# Designing an antibody Fv against a SKP1 domain protein

Our target is the SKP1 component dimerisation domain-containing protein from Strongyloidea.

Here is its sequence: MISDVEKKSPELGKRMRKVLEANCARLEGLSPAATEYSKKVIHFVTHVMCSLTLGKDLCFKEADELHEEFKKLSPEDQAALKKNNPDVEF

And here is our starting Fv, numbered sequentially along each chain: VH: EVQLVQSGAEVKKPGESLKISCKGSGYSFGFYLIGWVRQMPGKGLEWMGIIFLYTSMTRYSPSFQGQVTISADKSISTAYLQWSSLKASDTAMYYCARLDSDSGAFAFWGQGTLVTVSS VL: DIVMTQSPDSLAVSLGERATINCKSSQSLFYEDKGVNLLAWYQQKPGQPPKLLIYWASTRASGVPDRFSGSGSGTDFTLTISSLQAEDVAVYYCQQNSDFTWTFGQGTKVEIK

A model of the two together, with the target as the first chain:
Amino acid sequence: MISDVEKKSPELGKRMRKVLEANCARLEGLSPAATEYSKKVIHFVTHVMCSLTLGKDLCFKEADELHEEFKKLSPEDQAALKKNNPDVEF
Amino acid sequence: EVQLVQSGAEVKKPGESLKISCKGSGYSFGFYLIGWVRQMPGKGLEWMGIIFLYTSMTRYSPSFQGQVTISADKSISTAYLQWSSLKASDTAMYYCARLDSDSGAFAFWGQGTLVTVSS
Amino acid sequence: DIVMTQSPDSLAVSLGERATINCKSSQSLFYEDKGVNLLAWYQQKPGQPPKLLIYWASTRASGVPDRFSGSGSGTDFTLTISSLQAEDVAVYYCQQNSDFTWTFGQGTKVEIK
Repeated sequence: MISDVEKKSPELGKRMRKVLEANCARLEGLSPAATEYSKKVIHFVTHVMCSLTLGKDLCFKEADELHEEFKKLSPEDQAALKKNNPDVEF
Repeated sequence: EVQLVQSGAEVKKPGESLKISCKGSGYSFGFYLIGWVRQMPGKGLEWMGIIFLYTSMTRYSPSFQGQVTISADKSISTAYLQWSSLKASDTAMYYCARLDSDSGAFAFWGQGTLVTVSS
Repeated sequence: DIVMTQSPDSLAVSLGERATINCKSSQSLFYEDKGVNLLAWYQQKPGQPPKLLIYWASTRASGVPDRFSGSGSGTDFTLTISSLQAEDVAVYYCQQNSDFTWTFGQGTKVEIK
């Protein structure tokens, strides 16, 4: 997926890998449930970026689904995710 | 309740810069894509471009590539449309709209921002 | 680029009668992965932003009255208002989204005869 973007535009591929690295760094210190949720977010973000670059609908998860899953997390896990991602409205 | 609230009407002169805003309310706004649509007086709808707020990654309509800048600040749930040098032909109503990624259609629309550019 | 062409540019229909609007695309809008046509219809009443009526060519958006229906496939699509009401006076736009761009038709103005 990202490798196909890199073949088409090395600059966009580099930007995408930077975003993924930042998101992976934000997994540190999370519970297993919060980590599982964060991996779903990373998958969604990757698919949107690839779709924007390749001009294809590569399979989107609904942003509403991510919100509903966030609401099911414990208050402690919600707080940890917000602390690690202060510029995101979950 | 999902709402998109746009900045107020603008009256400008040719050559001036302008940045208009679209602020979303509701949860998960940072996970959505926001499109910008122009409507010239008495004319139809024209898609200008789209932005993914989470990454600020954009895709422009070929007609608008290099003509405007679309940007975002996801920390305040806001997308922007910006001109460095306005022309009289930029006089139009500008809408922002949120993409429903499942349908691929714009399900939620802002109220519009009227931009008037005249000498 | 995909070109979207609507017909007619305007039409006048008596209250309670059927209104029919056509939309043609320069390329097929069929998306094999989901088995749908990536075609939407919007209504824009005077002084208001557009409102989504139909997506996937024939699926009504939430809260849209049953008198609105969409049909067609590939390159030829139709919006039908089965019994025109006074509040249906608006401009109607088709829109494609099959190539991750969003192209509108030029619009069709619907008026009461």

Every structure and binding outcome we discuss is a computational prediction, not a measurement.

## Trial 1: VH p.Phe31Val/p.Tyr54Lys

We begin with VH p.Phe31Val/p.Tyr54Lys, a much poorer predicted binder than the starting design, our first baseline. Phe31, in CDR-H1, nestles among target Val41, Phe44, Ala63, Leu66, Val88 and Phe90. Tyr54, in CDR-H2, lies against target Val45 and Val88 and hydrogen-bonds to Asn23. The variant cannot be placed reliably. This greasy surface probably needs the rings, though we cannot apportion the loss.

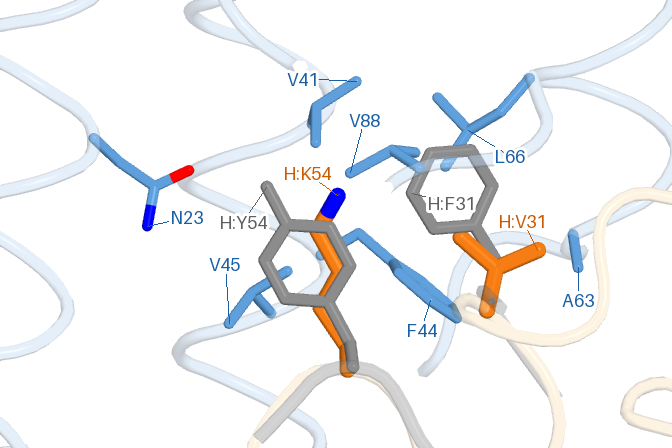
VH p.Phe31Val/p.Tyr54Lys is overlaid on the baseline pose near target Asn23, Phe44 and Val88, with old side chains gray, new ones orange and target residues blue. Here and below, any dashes link polar atoms that lie close in one sampled model; some don't hold up in repeat predictions, and the text doesn't count them.

## Trial 2: VH p.Phe52Ile

VH p.Phe52Ile is computed to be strongly unfavorable. In the baseline, this CDR-H2 ring covers Phe44, Val45 and Val48 on a target helix; with isoleucine, no dependable binding arrangement emerges. Both side chains are hydrophobic, so size or flatness seems to matter too.

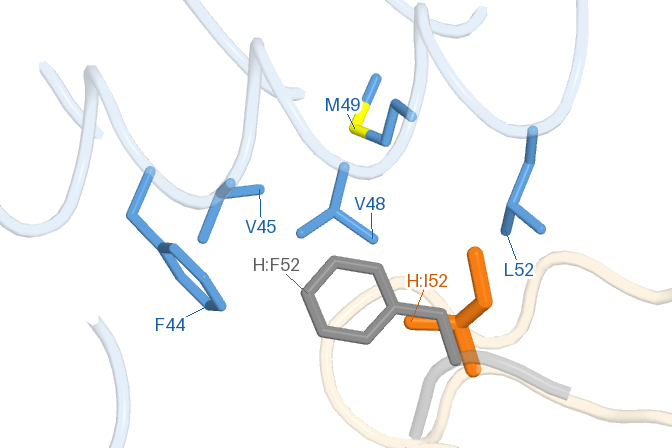
VH p.Phe52Ile is shown with target Phe44, Val45 and Val48.

## Trial 3: VH p.Leu33Tyr/p.Thr55Val

With VH p.Leu33Tyr/p.Thr55Val, predicted binding is about unchanged, and the baseline stays. In CDR-H1, tyrosine touches target Val48 and Leu52, as leucine does. In CDR-H2, valine keeps threonine's contacts with target Val19 and Met49, although a backbone hydrogen bond to Arg15 disappears. Both replacements could be neutral, or they could offset each other.

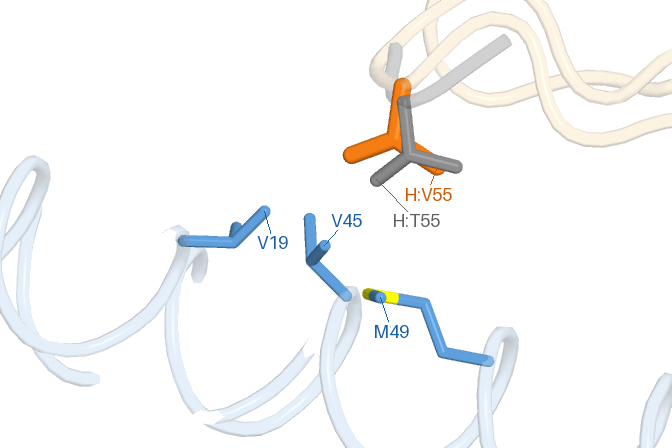
VH p.Thr55Val appears beside target Val19, Val45 and Met49.

## Trial 4: VH p.Leu33Pro

VH p.Leu33Pro is expected to be a much weaker binder. Leucine rests against target Val48 and Leu52, whereas the proline variant has no trustworthy placement. Proline offers less reach, restricts the backbone and lacks an amide hydrogen, any of which might unsettle CDR-H1.

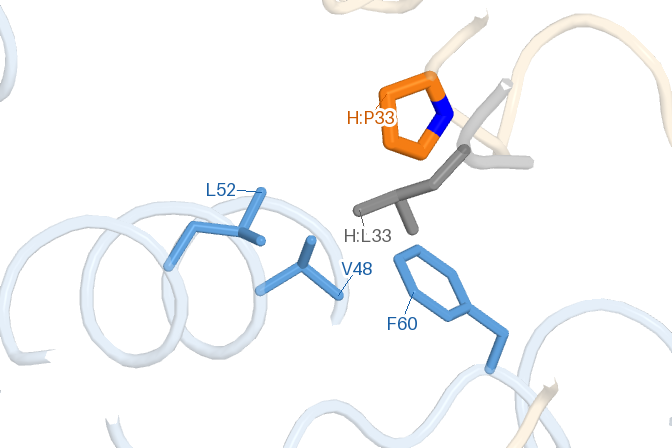
Target Val48, Leu52 and Phe60 accompany VH p.Leu33Pro.

## Trial 5: VH p.Tyr54His

Next comes VH p.Tyr54His, a poorer predicted binder. Remember that tyrosine both hydrogen-bonds to target Asn23 and leans on Val45 and Val88. Histidine is smaller and more polar, so it may struggle to do both jobs, but its complex is too uncertain to show us.

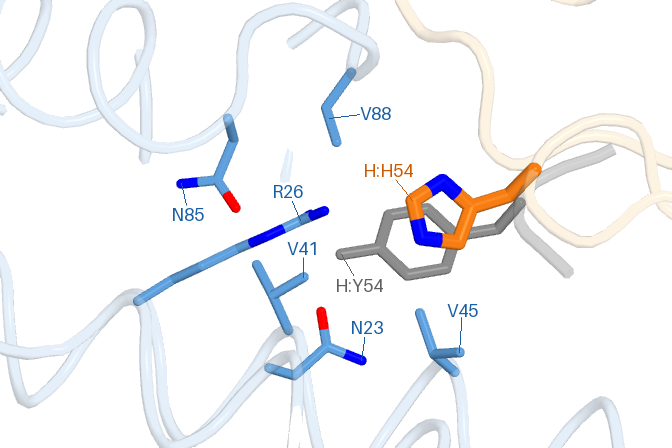
VH p.Tyr54His is drawn with target Asn23, Val45 and Val88.

## Trial 6: VL p.Phe100Gln

VL p.Phe100Gln is a better predicted binder and becomes the baseline. In CDR-L3, phenylalanine touches target Ser51, Leu52 and Gly55; glutamine touches Gly55 and Leu58, shifting the contact from the helix toward the loop. A flexible amide may suit that loop's backbone.

The rest of the interface adjusts too. VH Leu33 trades target Val48 for Phe60, and VH Tyr54 gains target Val41. Meanwhile, VH Phe31 loses target Phe90, and VH Thr55 loses its bond to target Arg15.

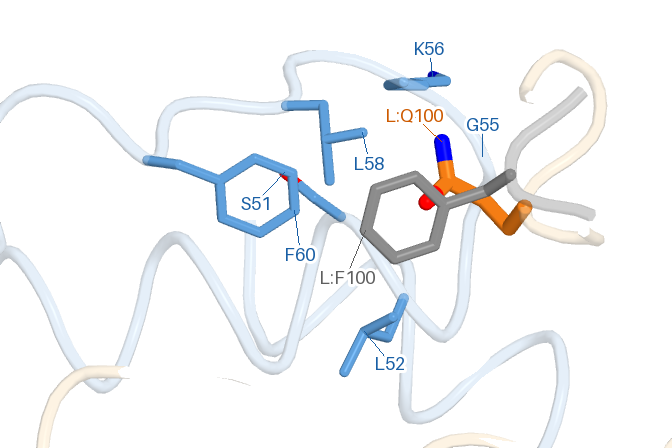
VL p.Phe100Gln is shown with target Ser51, Leu52, Gly55 and Leu58.

## Trial 7: VH p.Leu33Pro

On this new baseline, VH p.Leu33Pro is again computed to be highly unfavorable. This time we can inspect the contacts. Proline keeps target Phe60 but gives up Leu52, and VH Phe52 comes away from target Val45 and Val48. New hydrogen bonds elsewhere in CDR-H1 apparently cannot repay that lost hydrophobic cover.

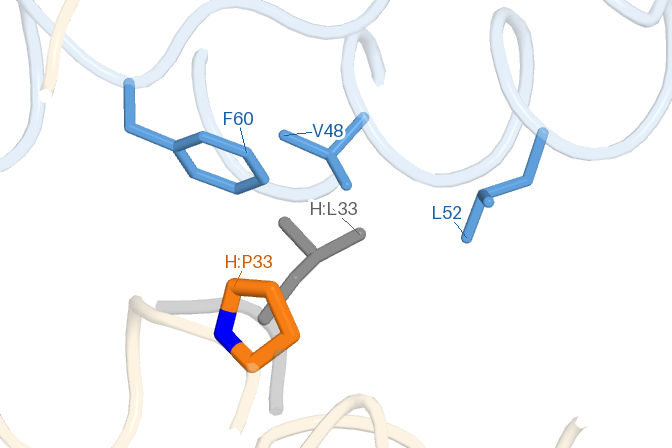
VH p.Leu33Pro appears with target Val48, Leu52 and Phe60.

## Trial 8: VH p.Phe52Leu/p.Leu99Phe

We expect a far weaker binder from VH p.Phe52Leu/p.Leu99Phe. In the baseline, VH Phe52 spans target Phe44, Val45, Val48 and Met49, while Leu99 of CDR-H3 meets target Phe60. The variant finds no convincing position on the target. Losing the CDR-H2 ring echoes trial 2, but the added bulk in CDR-H3 may also contribute.

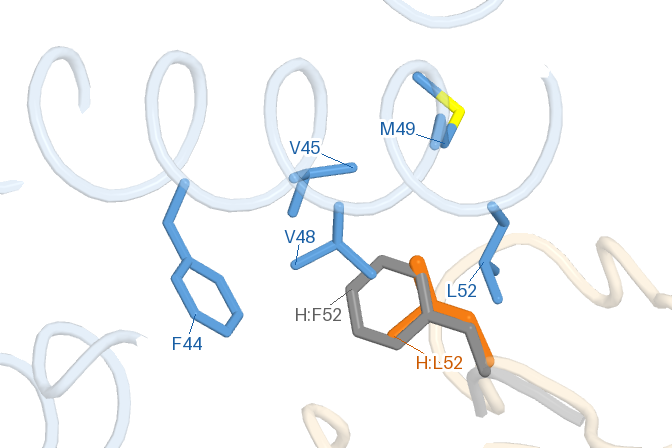
VH p.Phe52Leu is drawn beside target Phe44, Val45, Val48 and Met49.

## Trial 9: VH p.Tyr32Asn

VH p.Tyr32Asn gives us a poorer predicted binder. This CDR-H1 tyrosine sits against target Ala63 and hydrogen-bonds to Asp64. Asparagine merely grazes Ala63 and loses the bond, presumably because it is too short. VH Arg98 picks up a salt bridge to target Asp64, without rescuing the design.

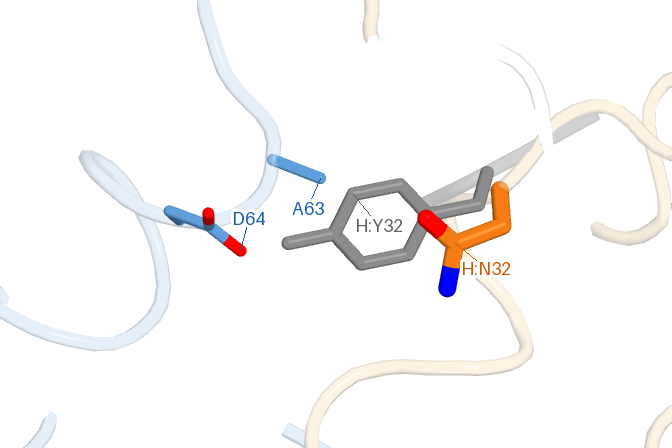
Target Ala63 and Asp64 are shown with VH p.Tyr32Asn.

## Trial 10: VH p.Gly30Ser/VL p.Lys34Arg

The pair VH p.Gly30Ser/VL p.Lys34Arg is computed to be favorable, and both replacements join the baseline. Neither original residue holds a consistent target contact. Now the CDR-H1 serine hydrogen-bonds to the backbone of target Glu89. The CDR-L1 arginine lies along the target loop, making a salt bridge to Asp57 and a hydrogen bond to the Cys59 backbone, as its broad, charged tip is well suited to do. Either replacement, or both, could explain the gain.

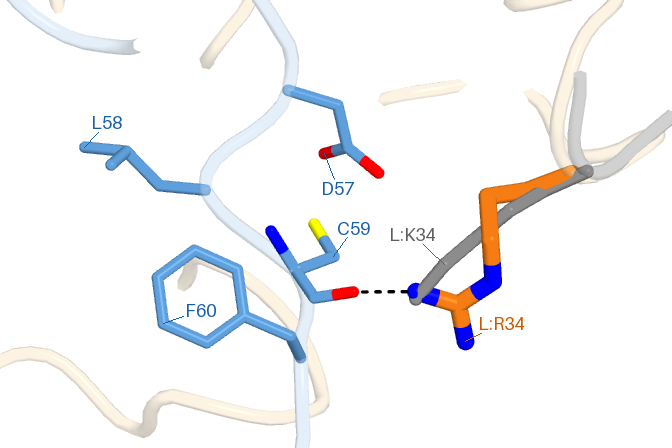
VL p.Lys34Arg appears beside target Asp57, Leu58, Cys59 and Phe60.

## Trial 11: VL p.Arg34Lys/p.Gln100Phe

VL p.Arg34Lys/p.Gln100Phe restores the original VL and is expected to be a weaker binder. Lysine only brushes target Lys61, giving up arginine's bonds to Asp57 and Cys59. Phenylalanine makes broad contact, but loses target Leu58 and the hydrogen bond that glutamine now makes to the Lys56 backbone. Since VH Ser30 remains, we learn that the baseline's VL replacements contribute, though we cannot separate them here.

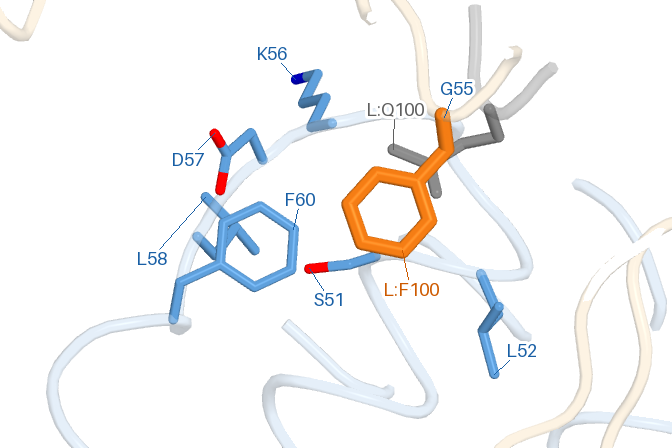
VL p.Gln100Phe is shown with target Leu52, Gly55, Lys56 and Leu58.

## Trial 12: VH p.Leu33Tyr

Taken alone, VH p.Leu33Tyr is a much poorer predicted binder. Leucine touches target Leu52, and tyrosine adds Val48 and Phe60. But look at the neighbors: VH Phe52 loses target Val45, and VL Arg34 loses its bond to target Cys59. The larger ring may crowd this interface. Its tolerance in trial 3 could reflect the earlier baseline or the accompanying VH Val55.

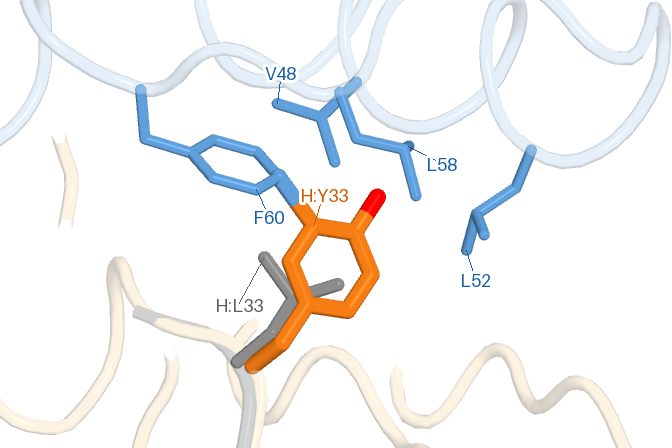
VH p.Leu33Tyr is drawn with target Val48, Leu52, Leu58 and Phe60.

## Trial 13: VH p.Asp102Glu

VH p.Asp102Glu is expected to be a stronger binder, and we carry it forward. Aspartate in CDR-H3 already touches target Lys61; glutamate keeps that contact and adds a salt bridge. The extra methylene plausibly brings the same charge within reach. VH Tyr32 and Leu33 also gain contact with target Phe60, while VH Ser101 and VL Arg34 each shed a hydrogen bond to the target backbone.

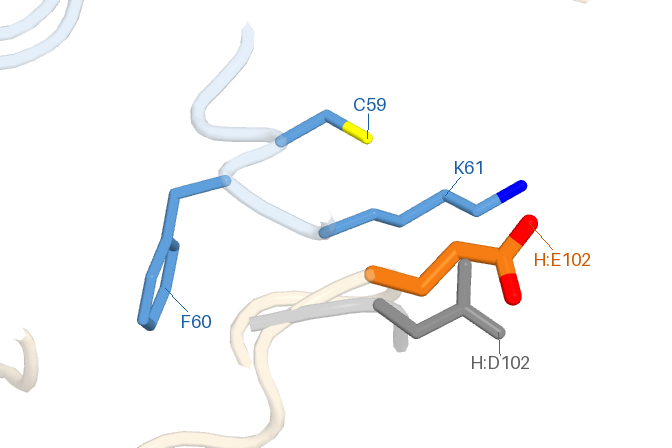
VH p.Asp102Glu appears with target Cys59, Phe60 and Lys61.

## Trial 14: VH p.Leu33Ile

VH p.Leu33Ile is computed to be roughly neutral, so we keep leucine. Isoleucine retains target Phe60 and exchanges Leu52 for Leu58. Elsewhere, VH Tyr32 loses target Phe60, and VL Arg34 loses its salt bridge to target Asp57. A similarly sized hydrophobe seems acceptable, though the contacts do not explain why those losses cost so little.

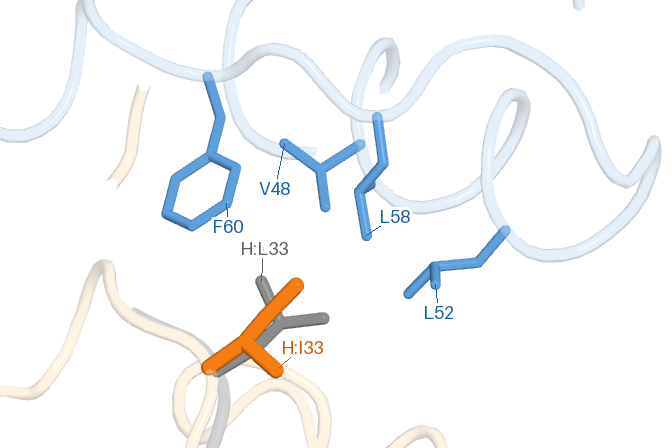
Target Leu52, Leu58 and Phe60 accompany VH p.Leu33Ile.

## Trial 15: VH p.Ser101Leu

With VH p.Ser101Leu, we get a far poorer predicted binder. This CDR-H3 serine rests on target Phe60, makes backbone-to-backbone hydrogen bonds with Phe60 and Lys61, and also bonds to Asp64. The leucine variant's placement is unresolved. It lacks the hydroxyl, and its bulk may obstruct so close an approach.

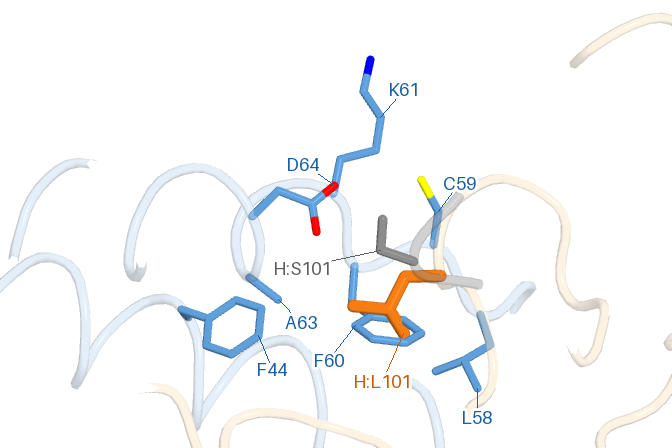
VH p.Ser101Leu is overlaid on the baseline pose near target Phe60, Lys61 and Asp64.

## Trial 16: VH p.Leu99Ile

The replacement VH p.Leu99Ile is computed to be unfavorable. Both isomers touch target Phe60, so the contacts leave this result unexplained. Branching closer to the backbone might alter the fit of CDR-H3, but that is conjecture.

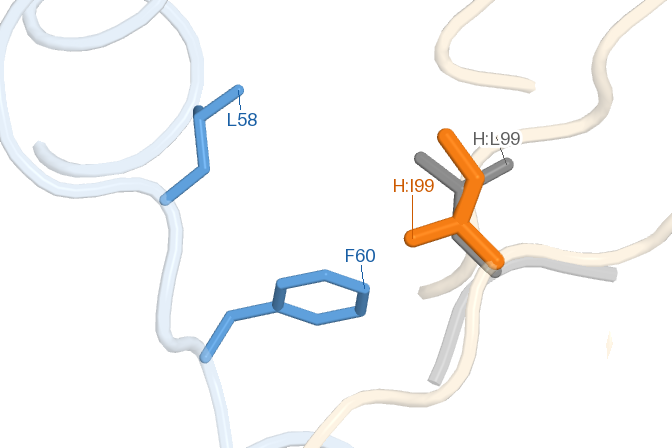
VH p.Leu99Ile is shown beside target Leu58 and Phe60.

## Trial 17: VH p.Ile50Met/p.Ser101Phe

VH p.Ile50Met/p.Ser101Phe is expected to be a much weaker binder. In CDR-H2, isoleucine skims target Leu52, while methionine makes no lasting contact. The new phenylalanine reaches target Phe44, Val48, Leu58, Phe60 and Ala63. Yet serine's bond to target Asp64 is gone, and the backbone pairing slips from Phe60 and Lys61 to Cys59 and Phe60. Alongside trial 15, this suggests that added packing cannot replace serine's polar fit, although methionine may share the blame.

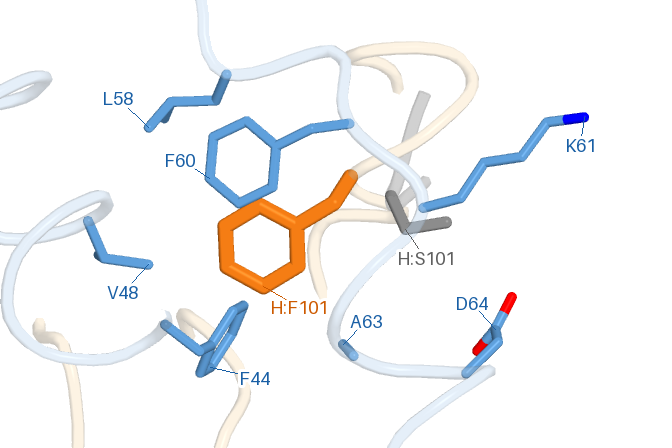
VH p.Ser101Phe appears among target Phe44, Val48, Phe60 and Asp64.

## Trial 18: VH p.Leu33Tyr

With VH Glu102 in place, VH p.Leu33Tyr is computed to be strongly unfavorable. Leucine contacts target Leu52 and Phe60; tyrosine contacts Val48, Leu52 and Leu58. VH Ser101 loses its bond to target Asp64, and VH Phe52 again parts from target Val45. We see that separation in trials 7 and 12 too, but not in trial 3, which suggests the cost comes partly through disturbing a neighbor.

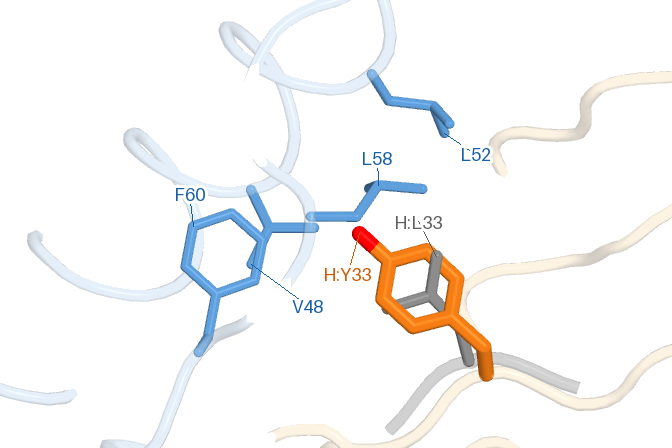
VH p.Leu33Tyr is shown with target Val48, Leu52, Leu58 and Phe60.

## VH p.Gly30Ser/p.Asp102Glu with VL p.Lys34Arg/p.Phe100Gln

Our best design is therefore the one from trial 13. It is a far better predicted binder than the start, with moderate confidence in its modelled interface.

Here is its sequence: VH: EVQLVQSGAEVKKPGESLKISCKGSGYSFSFYLIGWVRQMPGKGLEWMGIIFLYTSMTRYSPSFQGQVTISADKSISTAYLQWSSLKASDTAMYYCARLDSESGAFAFWGQGTLVTVSS VL: DIVMTQSPDSLAVSLGERATINCKSSQSLFYEDRGVNLLAWYQQKPGQPPKLLIYWASTRASGVPDRFSGSGSGTDFTLTISSLQAEDVAVYYCQQNSDQTWTFGQGTKVEIK

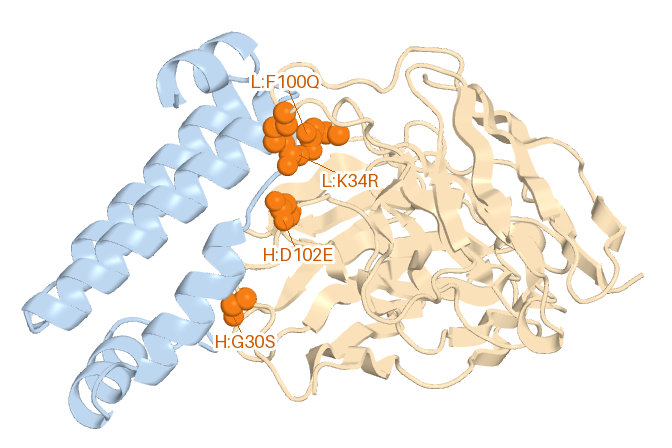
The whole complex shows the target in pale blue and the Fv in pale orange, with VH p.Gly30Ser/p.Asp102Glu and VL p.Lys34Arg/p.Phe100Gln as orange spheres.

So what does this target want? On its hydrophobic helical surface, the predictions favor aromatic rings: VH Phe52 over target Phe44, Val45 and Val48, and probably VH Phe31, which we never change alone. Where packing meets hydrogen bonding, they favor tyrosines, with VH Tyr54 reaching target Asn23 and VH Tyr32 reaching target Asp64. Beside target Phe60, they prefer leucine at VH 99 and accept leucine or isoleucine at VH 33.

Around that core, the predictions favor polar side chains of suitable length. These are a small serine at VH 101 for target Asp64, glutamate at VH 102 for target Lys61, and glutamine at VL 100 for the loop around target Gly55. VL Arg34, facing target Asp57, and VH Ser30, facing target Glu89, are supported only in combination with other replacements.

Finally, the predictions argue against shrinking those aromatics, putting a bulky hydrophobe at VH 101, or placing proline at VH 33, where tyrosine also fares badly in the later baselines. A side chain that touches more of the target can still give a poorer predicted binder, so always check what its neighbors lose.